The target is Cytoplasmic protein, from Desulfobacteraceae, possibly one domain of the full protein.

Target sequence: MQRTKTITIGERDITIKELSVAQIRDMMDEMEKEKITTIDLLFPDSLPPVAIAGSTGISVKKLEEDFSPSELKQVIDGVENLNPFFANMMSRMAKIGEAVLKEKASTPPAVN

Starting binder, a 64-residue minibinder: GKEERIRELEAAIIRFAAGIVTRKAALATGKLSPGDALQTAIEIRQLMQSQWKDFWDLDLVEAS

This is the structural model for those sequences.
């Protein structure tokens, strides 16, 4: 069952829903083909805008038009809190990036 | 087989990570023009999204 949470930003109530498995699957199939948005550049370490839109029911265009960056940050945080698998995925990506960075900076892979 | 698919996805994930690290290092030099810095940031995010999809596929394969 999808969990929901309502947050208030200014005078606006936004209902945030946990994404279904089907929604996540569809987004993953689409995500590689999507153009990078301003939201992506403002929040490079957060979940993709299509996930925010799917969770809030607010289109990416409306997310860009109707919210300041600080307001959008609150929306994104709410979506991530309700969808913890996204946060887990981003943590895994960061860990691998650190490992790759250490390999490039420290030592050729001469020792296993 | 399932194990070969896992290895292919893990290899892709590492390749994307290397691309991300390299581009972040280029940004950190402070030597890129504003246009090149913007394009590099775009490329970093594109690589992250591809890596994220590969992580998703990996989790599905491992769970099957």
């Amino acid at each position: 069952m999808q969990r929901t949470k309502t947050i208030t930003i200014g005078e606006r109530d936004i209902t945030i829903k946990e994404l279904s498995v089907a929604q996540i699957r569809d987004m993953m199939d689409e995500m590689e083909k999507e153009k990078i948005t301003t939201i992506d550049l403002l929040f490079p370490d957060s979940l993709p805008p299509v996930a925010i839109a799917g969770s809030t029911g607010i289109s990416v265009k409306k997310l860009e038009e109707d919210f300041s960056p600080s307001e959008l940050k609150q929306v994104i945080d709410g979506v991530e809190n309700l969808n913890p698998f996204f946060a887990n995925m981003m943590s895994r990506m960061a860990k691998i990036g650190e490992a790759v960075l250490k390999e490039k900076a420290s030592t050729p892979p001469a020792v296993n | 087989g399932k194990e070969e698919r896992i290895r292919e996805l893990e290899a892709a994930i590492i390749r994307f990570a290397a691309g991300i690290v390299t581009r972040k290092a280029a940004l950190a030099t402070g030597k890129l023009s504003p246009g090149d810095a913007l394009q590099t940031a775009i490329e970093i995010r594109q690589l992250m999204q591809s890596q994220w999809k590969d992580f998703w596929d990996l989790d599905l394969v491992e769970a099957s």

Every structure and every effect on binding described here was computed, not measured in an experiment.

The first candidate carried one substitution, Ala18Asp, in the binder's first helix. The modelled interaction got far weaker, and the starting design remained the running best. Ala18 had made only slight contact with the target's Val100. With Asp18 the model no longer placed the complex dependably, so there are no new contacts to read, and the old ones do not explain so large a loss.

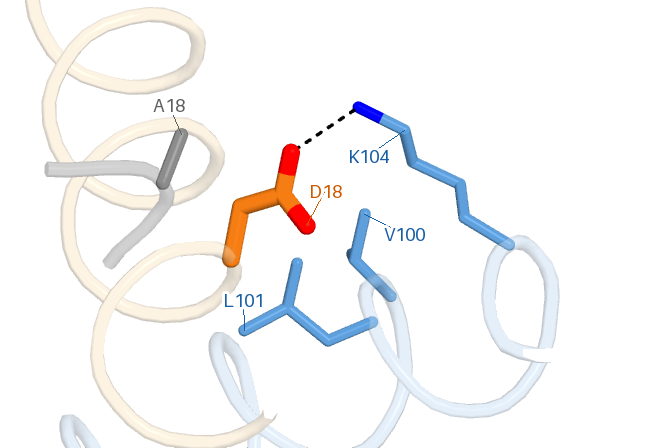
Ala18Asp, with the old side chain in gray, the new one in orange and the target's Val100, Leu101 and Lys104 in blue. In every panel, a dashed line is a polar contact in that particular model; the text follows the consensus of the predictions, so the two can differ.

The next candidate combined Gln46Tyr and Phe55Leu, both in the binder's second helix. The modelled interaction got stronger, and this became the running best. Tyr46 kept the contact that Gln46 had made with the target's Ile36. Phe55 had lain against Met89, Arg92 and Met93; Leu55 kept the two methionines and gave up Arg92. Elsewhere, the binder's Val21 lost its contact with Val100. Both new side chains offer nonpolar surface to nonpolar neighbors, which may have helped, but the pair does not show which substitution mattered.

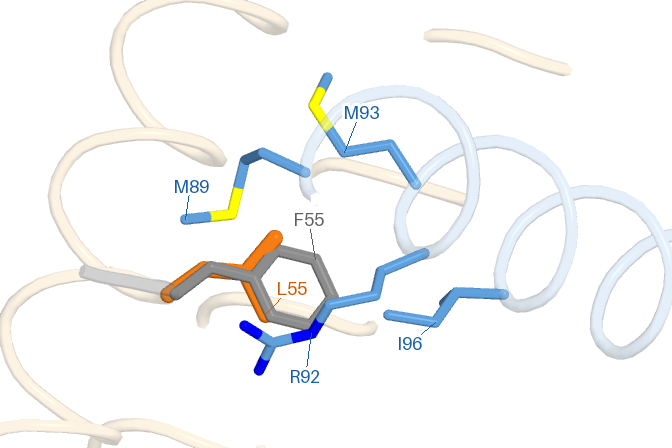
Phe55Leu beside the target's Met89, Arg92, Met93 and Ile96.

Trp52Met, in the middle of the second helix, was tried next. The modelled interaction got stronger again, and the substitution was carried forward. Trp52 had touched the target's Met28, Met31, Leu47, Pro48, Met89, Met90 and Met93. Met52 kept four of those methionines, Met28, Met31, Met89 and Met93, and added Phe86, while losing Leu47, Pro48 and Met90. The gain therefore did not come from a longer list of neighbors; a slimmer, more flexible side chain probably fits better among the methionines than a bulky indole.

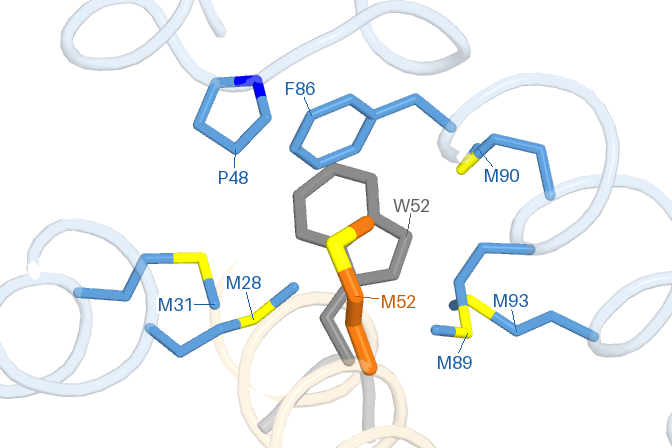
Trp52Met among the target's Met28, Met31, Pro48, Phe86, Met89, Met90 and Met93.

Another candidate paired Arg45Glu with Gln51Met, both in the second helix. The modelled interaction got far weaker, so the running best stood. Arg45 had formed a salt bridge with the target's Asp40, hydrogen bonds to the backbone of Pro44, Ser46 and Leu47, and contacts with Ile36 and Pro44. Gln51 had rested on Met93. The variant's placement was too uncertain to show replacements. Glu45 would bring a negative charge toward Asp40, a likely source of repulsion, though the share due to Met51 is unknown.

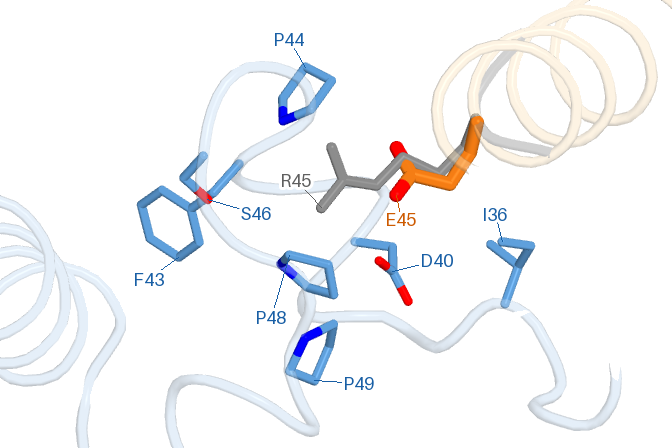
Arg45Glu, laid onto the earlier design's pose, near the target's Ile36, Asp40, Phe43, Pro44, Ser46, Pro48 and Pro49.

Met52Ile and Lys53Leu, neighbors in the second helix, came together in the following candidate. The modelled interaction got far weaker, and neither was kept. Met52 had contacted the target's Met28, Met31, Phe86, Met89 and Met93, and Lys53 had touched Met28. No reliable arrangement emerged for the pair. Isoleucine is nonpolar like methionine but shorter and branched, so shape rather than polarity may be the difficulty at position 52; this candidate alone cannot separate the two changes.

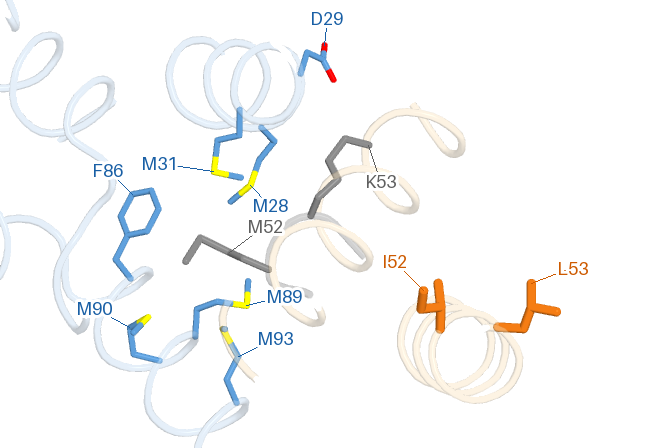
Met52Ile and Lys53Leu, laid onto the earlier design's pose, with the target's Met28, Asp29, Met31, Phe86, Met89, Met90 and Met93.

Lys24Ser, near the end of the first helix, was joined with Trp56Phe in the second. The modelled interaction got much weaker, leaving the running best in place. Lys24 had lightly touched the target's Asp45, while Trp56 had covered Ile24, Arg25, Met28 and Phe85. The model could not settle the altered complex. Phenylalanine is aromatic but smaller than tryptophan, so it may cover less of that patch; serine also removes a positive charge near Asp45. The two effects remain entangled.

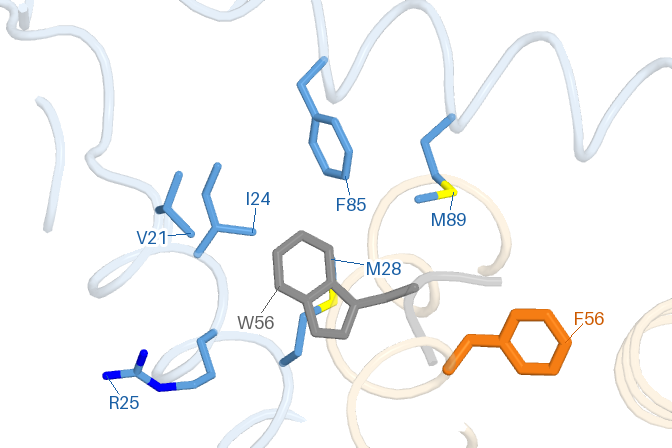
Trp56Phe, laid onto the earlier design's pose, with the target's Val21, Ile24, Arg25, Met28, Phe85 and Met89.

Ala18Asp then appeared by itself on the running best, which now carried Tyr46, Met52 and Leu55. The modelled interaction got far weaker, and Ala18 stayed. As before, alanine had made only a light contact with the target's Val100, and the complex with aspartate was not placed with confidence. The contacts still offer no explanation for the size of the drop.

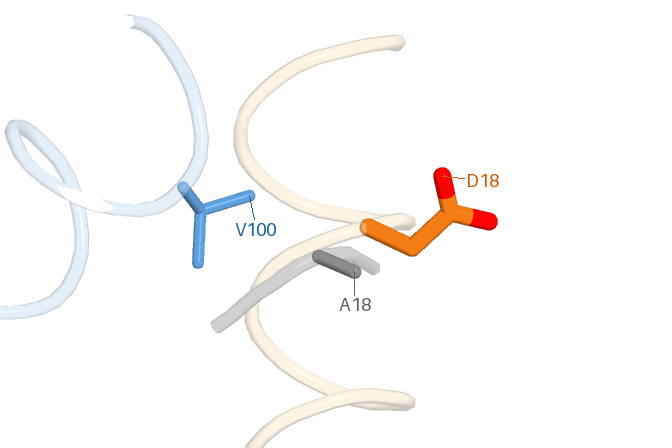
Ala18Asp, laid onto the earlier design's pose, beside the target's Val100.

Ala41Val and Tyr46Thr, both in the second helix, formed the next candidate. The modelled interaction got far weaker, and the running best was unchanged. The binder's Ala41 had made slight contact with the target's Leu41, and Tyr46 had lain against Ile36. No trustworthy new contacts were available. Threonine is smaller than tyrosine and has no aromatic ring, so it probably covers Ile36 less well, but Val41 could also have contributed.

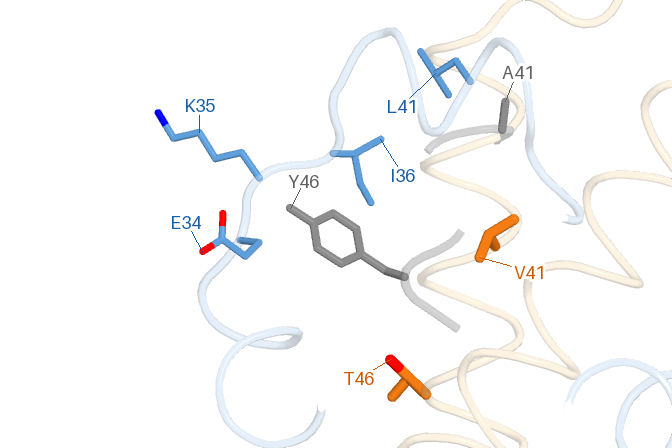
Tyr46Thr and Ala41Val, laid onto the earlier design's pose, near the target's Glu34, Lys35, Ile36 and Leu41.

The next pair was Ala18Leu in the first helix and Asp59Glu toward the end of the second. The modelled interaction got far weaker, and both were dropped. Ala18 had only brushed the target's Val100, whereas Asp59 had formed a salt bridge with Arg92. Glutamate keeps the negative charge, so charge loss cannot be the reason at position 59. With the new pose unresolved, the contacts leave the cause open.

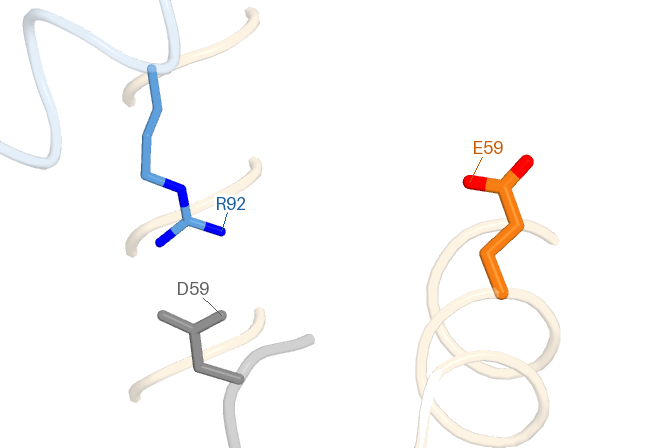
Asp59Glu, laid onto the earlier design's pose, facing the target's Arg92.

Arg45Trp and Leu55Val, both in the second helix, were tested together. The modelled interaction got much weaker, and the running best held. Arg45 had paired with the target's Asp40 and hydrogen-bonded to the backbone of Pro44, Ser46 and Leu47; Leu55 had touched Met89, Met93 and Ile96. The model gave no clear placement for the variant. Tryptophan has no positive charge to offer Asp40, a plausible part of the loss, while the smaller valine may also have cost contact.

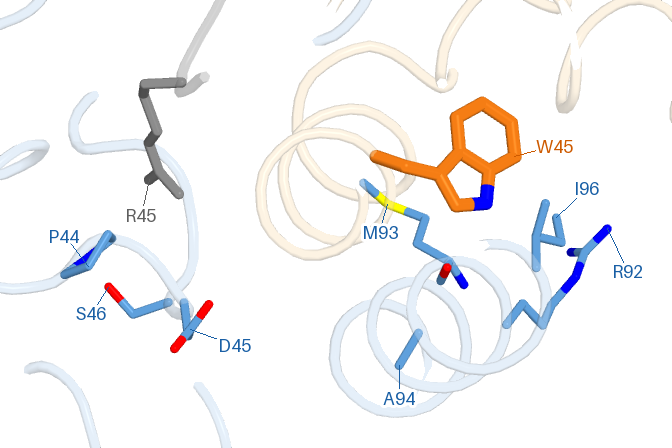
Arg45Trp, laid onto the earlier design's pose, with the target's Pro44, Asp45, Ser46, Arg92, Met93, Ala94 and Ile96.

Lys53Leu was next tried without any partner. The modelled interaction got stronger, and Leu53 joined the running best. Lys53 had touched only the target's Met28; Leu53 reached Met28, Met31 and Glu32. A nonpolar side chain probably suits the two methionines better than a charged one. Because the running best was the same as when Met52Ile and Lys53Leu failed together, the comparison points to Ile52 as the source of that earlier loss.

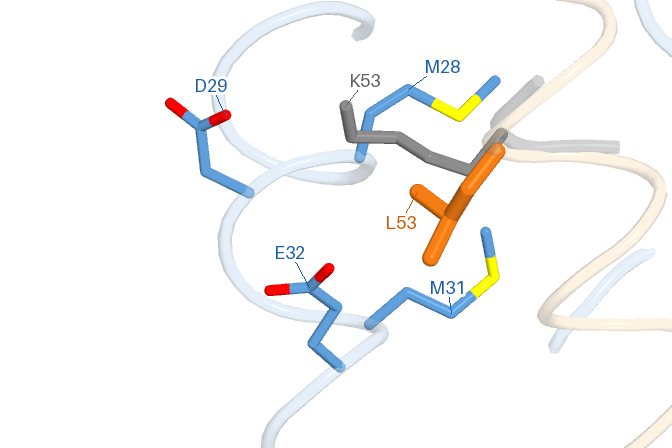
Lys53Leu near the target's Met28, Asp29, Met31 and Glu32.

Gln49Arg, in the second helix, followed as a single substitution. The modelled interaction was essentially unchanged, so Gln49 was retained. Gln49 had touched the target's Met31. Arg49 kept that contact, added Glu34 and Ile36, formed a salt bridge with Asp40 and hydrogen-bonded to the backbone of Glu34 and Lys35. The cost of taking charged groups out of water may have offset these additions.

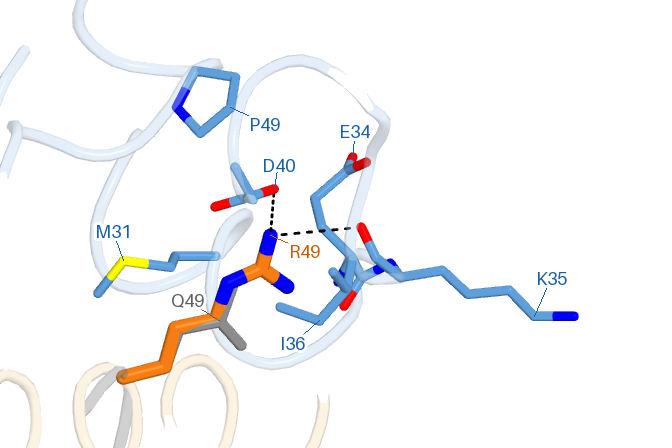
Gln49Arg with the target's Met31, Glu34, Lys35, Ile36, Asp40 and Pro49.

Ile14Leu in the first helix was then combined with Gln49Arg. The modelled interaction again stayed about level, and neither substitution was carried forward. Ile14 had lightly touched the target's Val100; Leu14 made similarly slight contact with Ile96 and Val100. Arg49 contacted Met31 and Ile36, paired with Asp40 and hydrogen-bonded to the backbone of Glu34. Leucine and isoleucine are alike in size and polarity, consistent with little change.

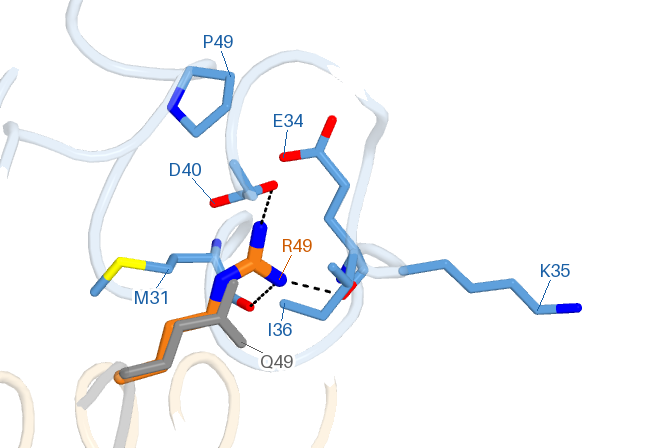
Gln49Arg, from the candidate with Ile14Leu, near the target's Met31, Glu34, Lys35, Ile36, Asp40 and Pro49.

Met48Ser and Leu55Arg, both in the second helix, made up another candidate. The modelled interaction got far weaker, and the running best survived. Met48 had rested on the target's Met93, and Leu55 on Met89 and Met93. The altered complex could not be placed securely. Both substitutions put polar groups where nonpolar side chains had met methionines, a likely mismatch, although their separate costs are unknown.

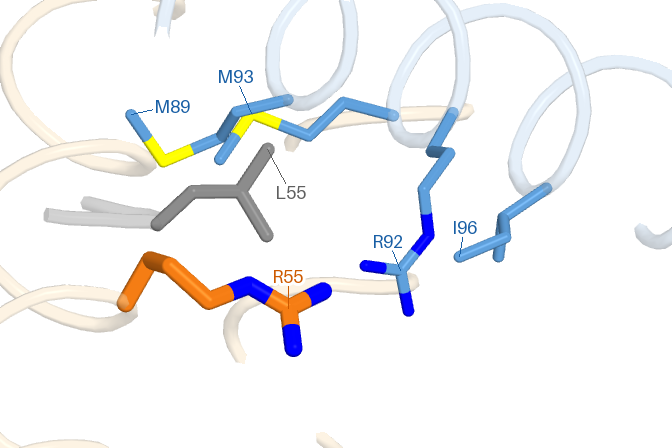
Leu55Arg beside the target's Met89, Arg92, Met93 and Ile96.

Ile13Phe and Ala17Pro, both in the first helix, were introduced together. The modelled interaction got far weaker, and neither remained. Ile13 had lightly touched the target's Ile96, and Ala17 had grazed Ile96 and Val100. No confident new contacts could be read. Proline fits poorly within a helix, so Pro17 may have disturbed the binder itself, but Phe13 cannot be cleared.

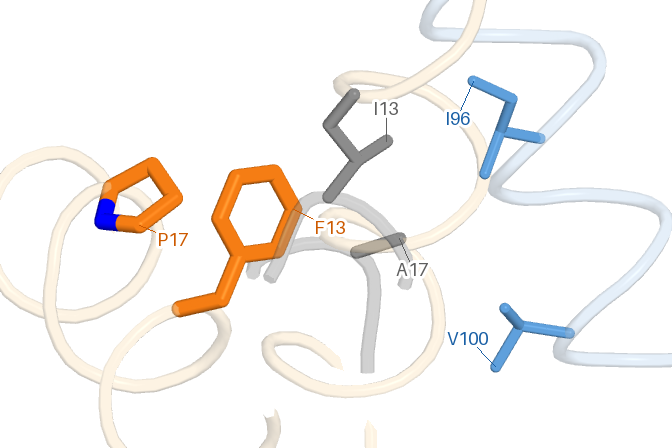
Ala17Pro and Ile13Phe, laid onto the earlier design's pose, near the target's Ile96 and Val100.

Ala18Asp and Gln49Arg were next combined on the running best with Leu53. The modelled interaction got stronger, and the pair was carried forward. Ala18 had barely met the target's Val100, while Asp18 formed a salt bridge with Lys104. Arg49 again paired with Asp40, hydrogen-bonded to the backbone of Glu34 and contacted Met31, Glu34 and Ile36. Opposite charges meet at both sites. Arg49 alone had brought no gain on this same background, so Asp18 probably contributed, perhaps only alongside Arg49; Asp18 alone was not tested there.

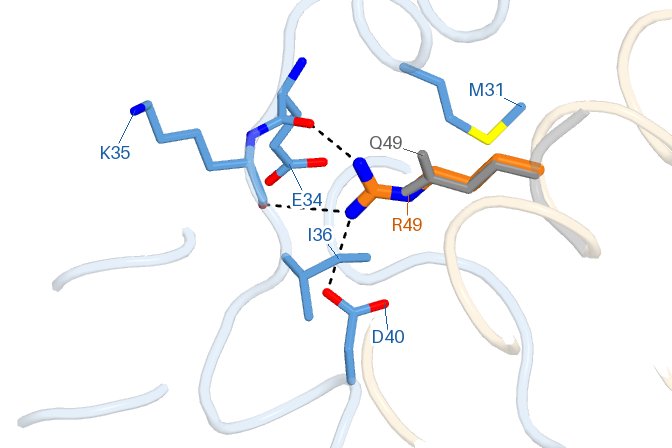
Gln49Arg, from the candidate with Ala18Asp, with the target's Met31, Glu34, Lys35, Ile36 and Asp40.

Lys24Gly in the first helix and Asp59Glu in the second formed a further candidate. The modelled interaction got far weaker, and the running best stayed as it was. Lys24 had formed a salt bridge with the target's Asp45, and Asp59 one with Arg92. The variant yielded no dependable pose. Glycine has no side chain to pair with Asp45, which may account for part of the loss; the role of Glu59 remains unresolved.

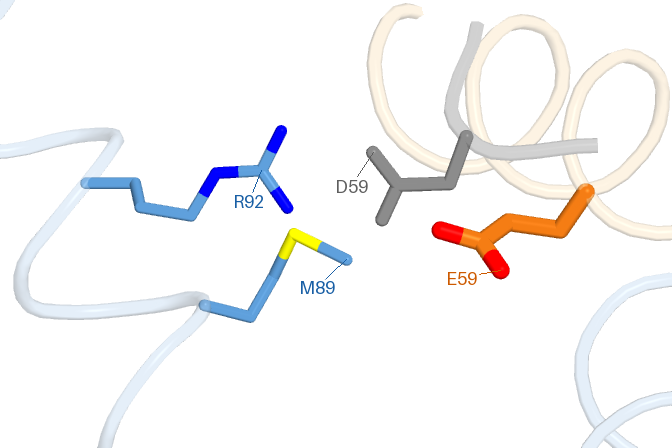
Asp59Glu, laid onto the earlier design's pose, near the target's Met89 and Arg92.

The overall best was the candidate that brought in Asp18 and Arg49, on top of Tyr46, Met52, Leu53 and Leu55. Its modelled interaction was far stronger than the starting design's.

Final binder: GKEERIRELEAAIIRFADGIVTRKAALATGKLSPGDALQTAIEIRYLMRSQMLDLWDLDLVEAS

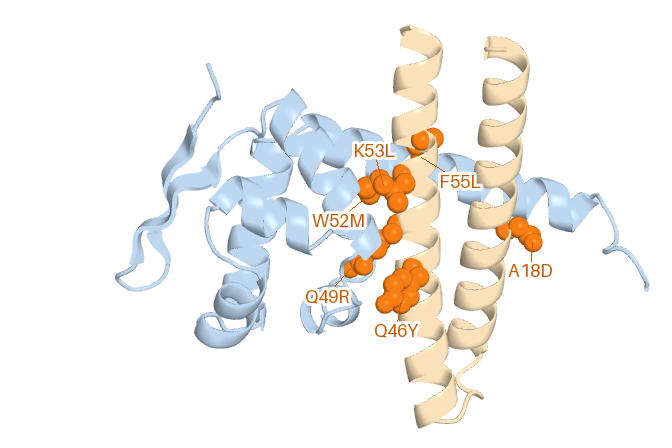
The whole final complex, with the target in pale blue, the binder in pale orange and the side chains that differ from the start as orange spheres.

The predictions favor a binder whose second helix lays nonpolar side chains over the target's Met28, Met31, Met89 and Met93. Position 52 favors flexible methionine over tryptophan, and probably over isoleucine. Position 53 favors leucine over lysine. Leucine at 55 and methionine at 48 suit the same surface, and Trp56 covers Ile24, Arg25, Met28 and Phe85; the alternatives there were tested only in pairs, so their individual costs are uncertain.

Around this nonpolar center, charge should be matched. Arg45 serves the target's Asp40 and nearby backbone, and both candidates that replaced it lost heavily, though each carried a second substitution. Arg49 also reaches Asp40 but brought no predicted gain alone. Tyr46 suits Ile36. Lys24 facing Asp45 and Asp59 facing Arg92 are worth keeping, with the same caution about paired tests. On the first helix, Ile13 and Val21 supply nonpolar contact, while position 18 depends on context: aspartate was predicted to be harmful in two earlier backgrounds, yet belonged to the best design, where it meets Lys104. What to avoid is polar groups against the methionines, negative charge near Asp40 and, more tentatively, proline within the first helix.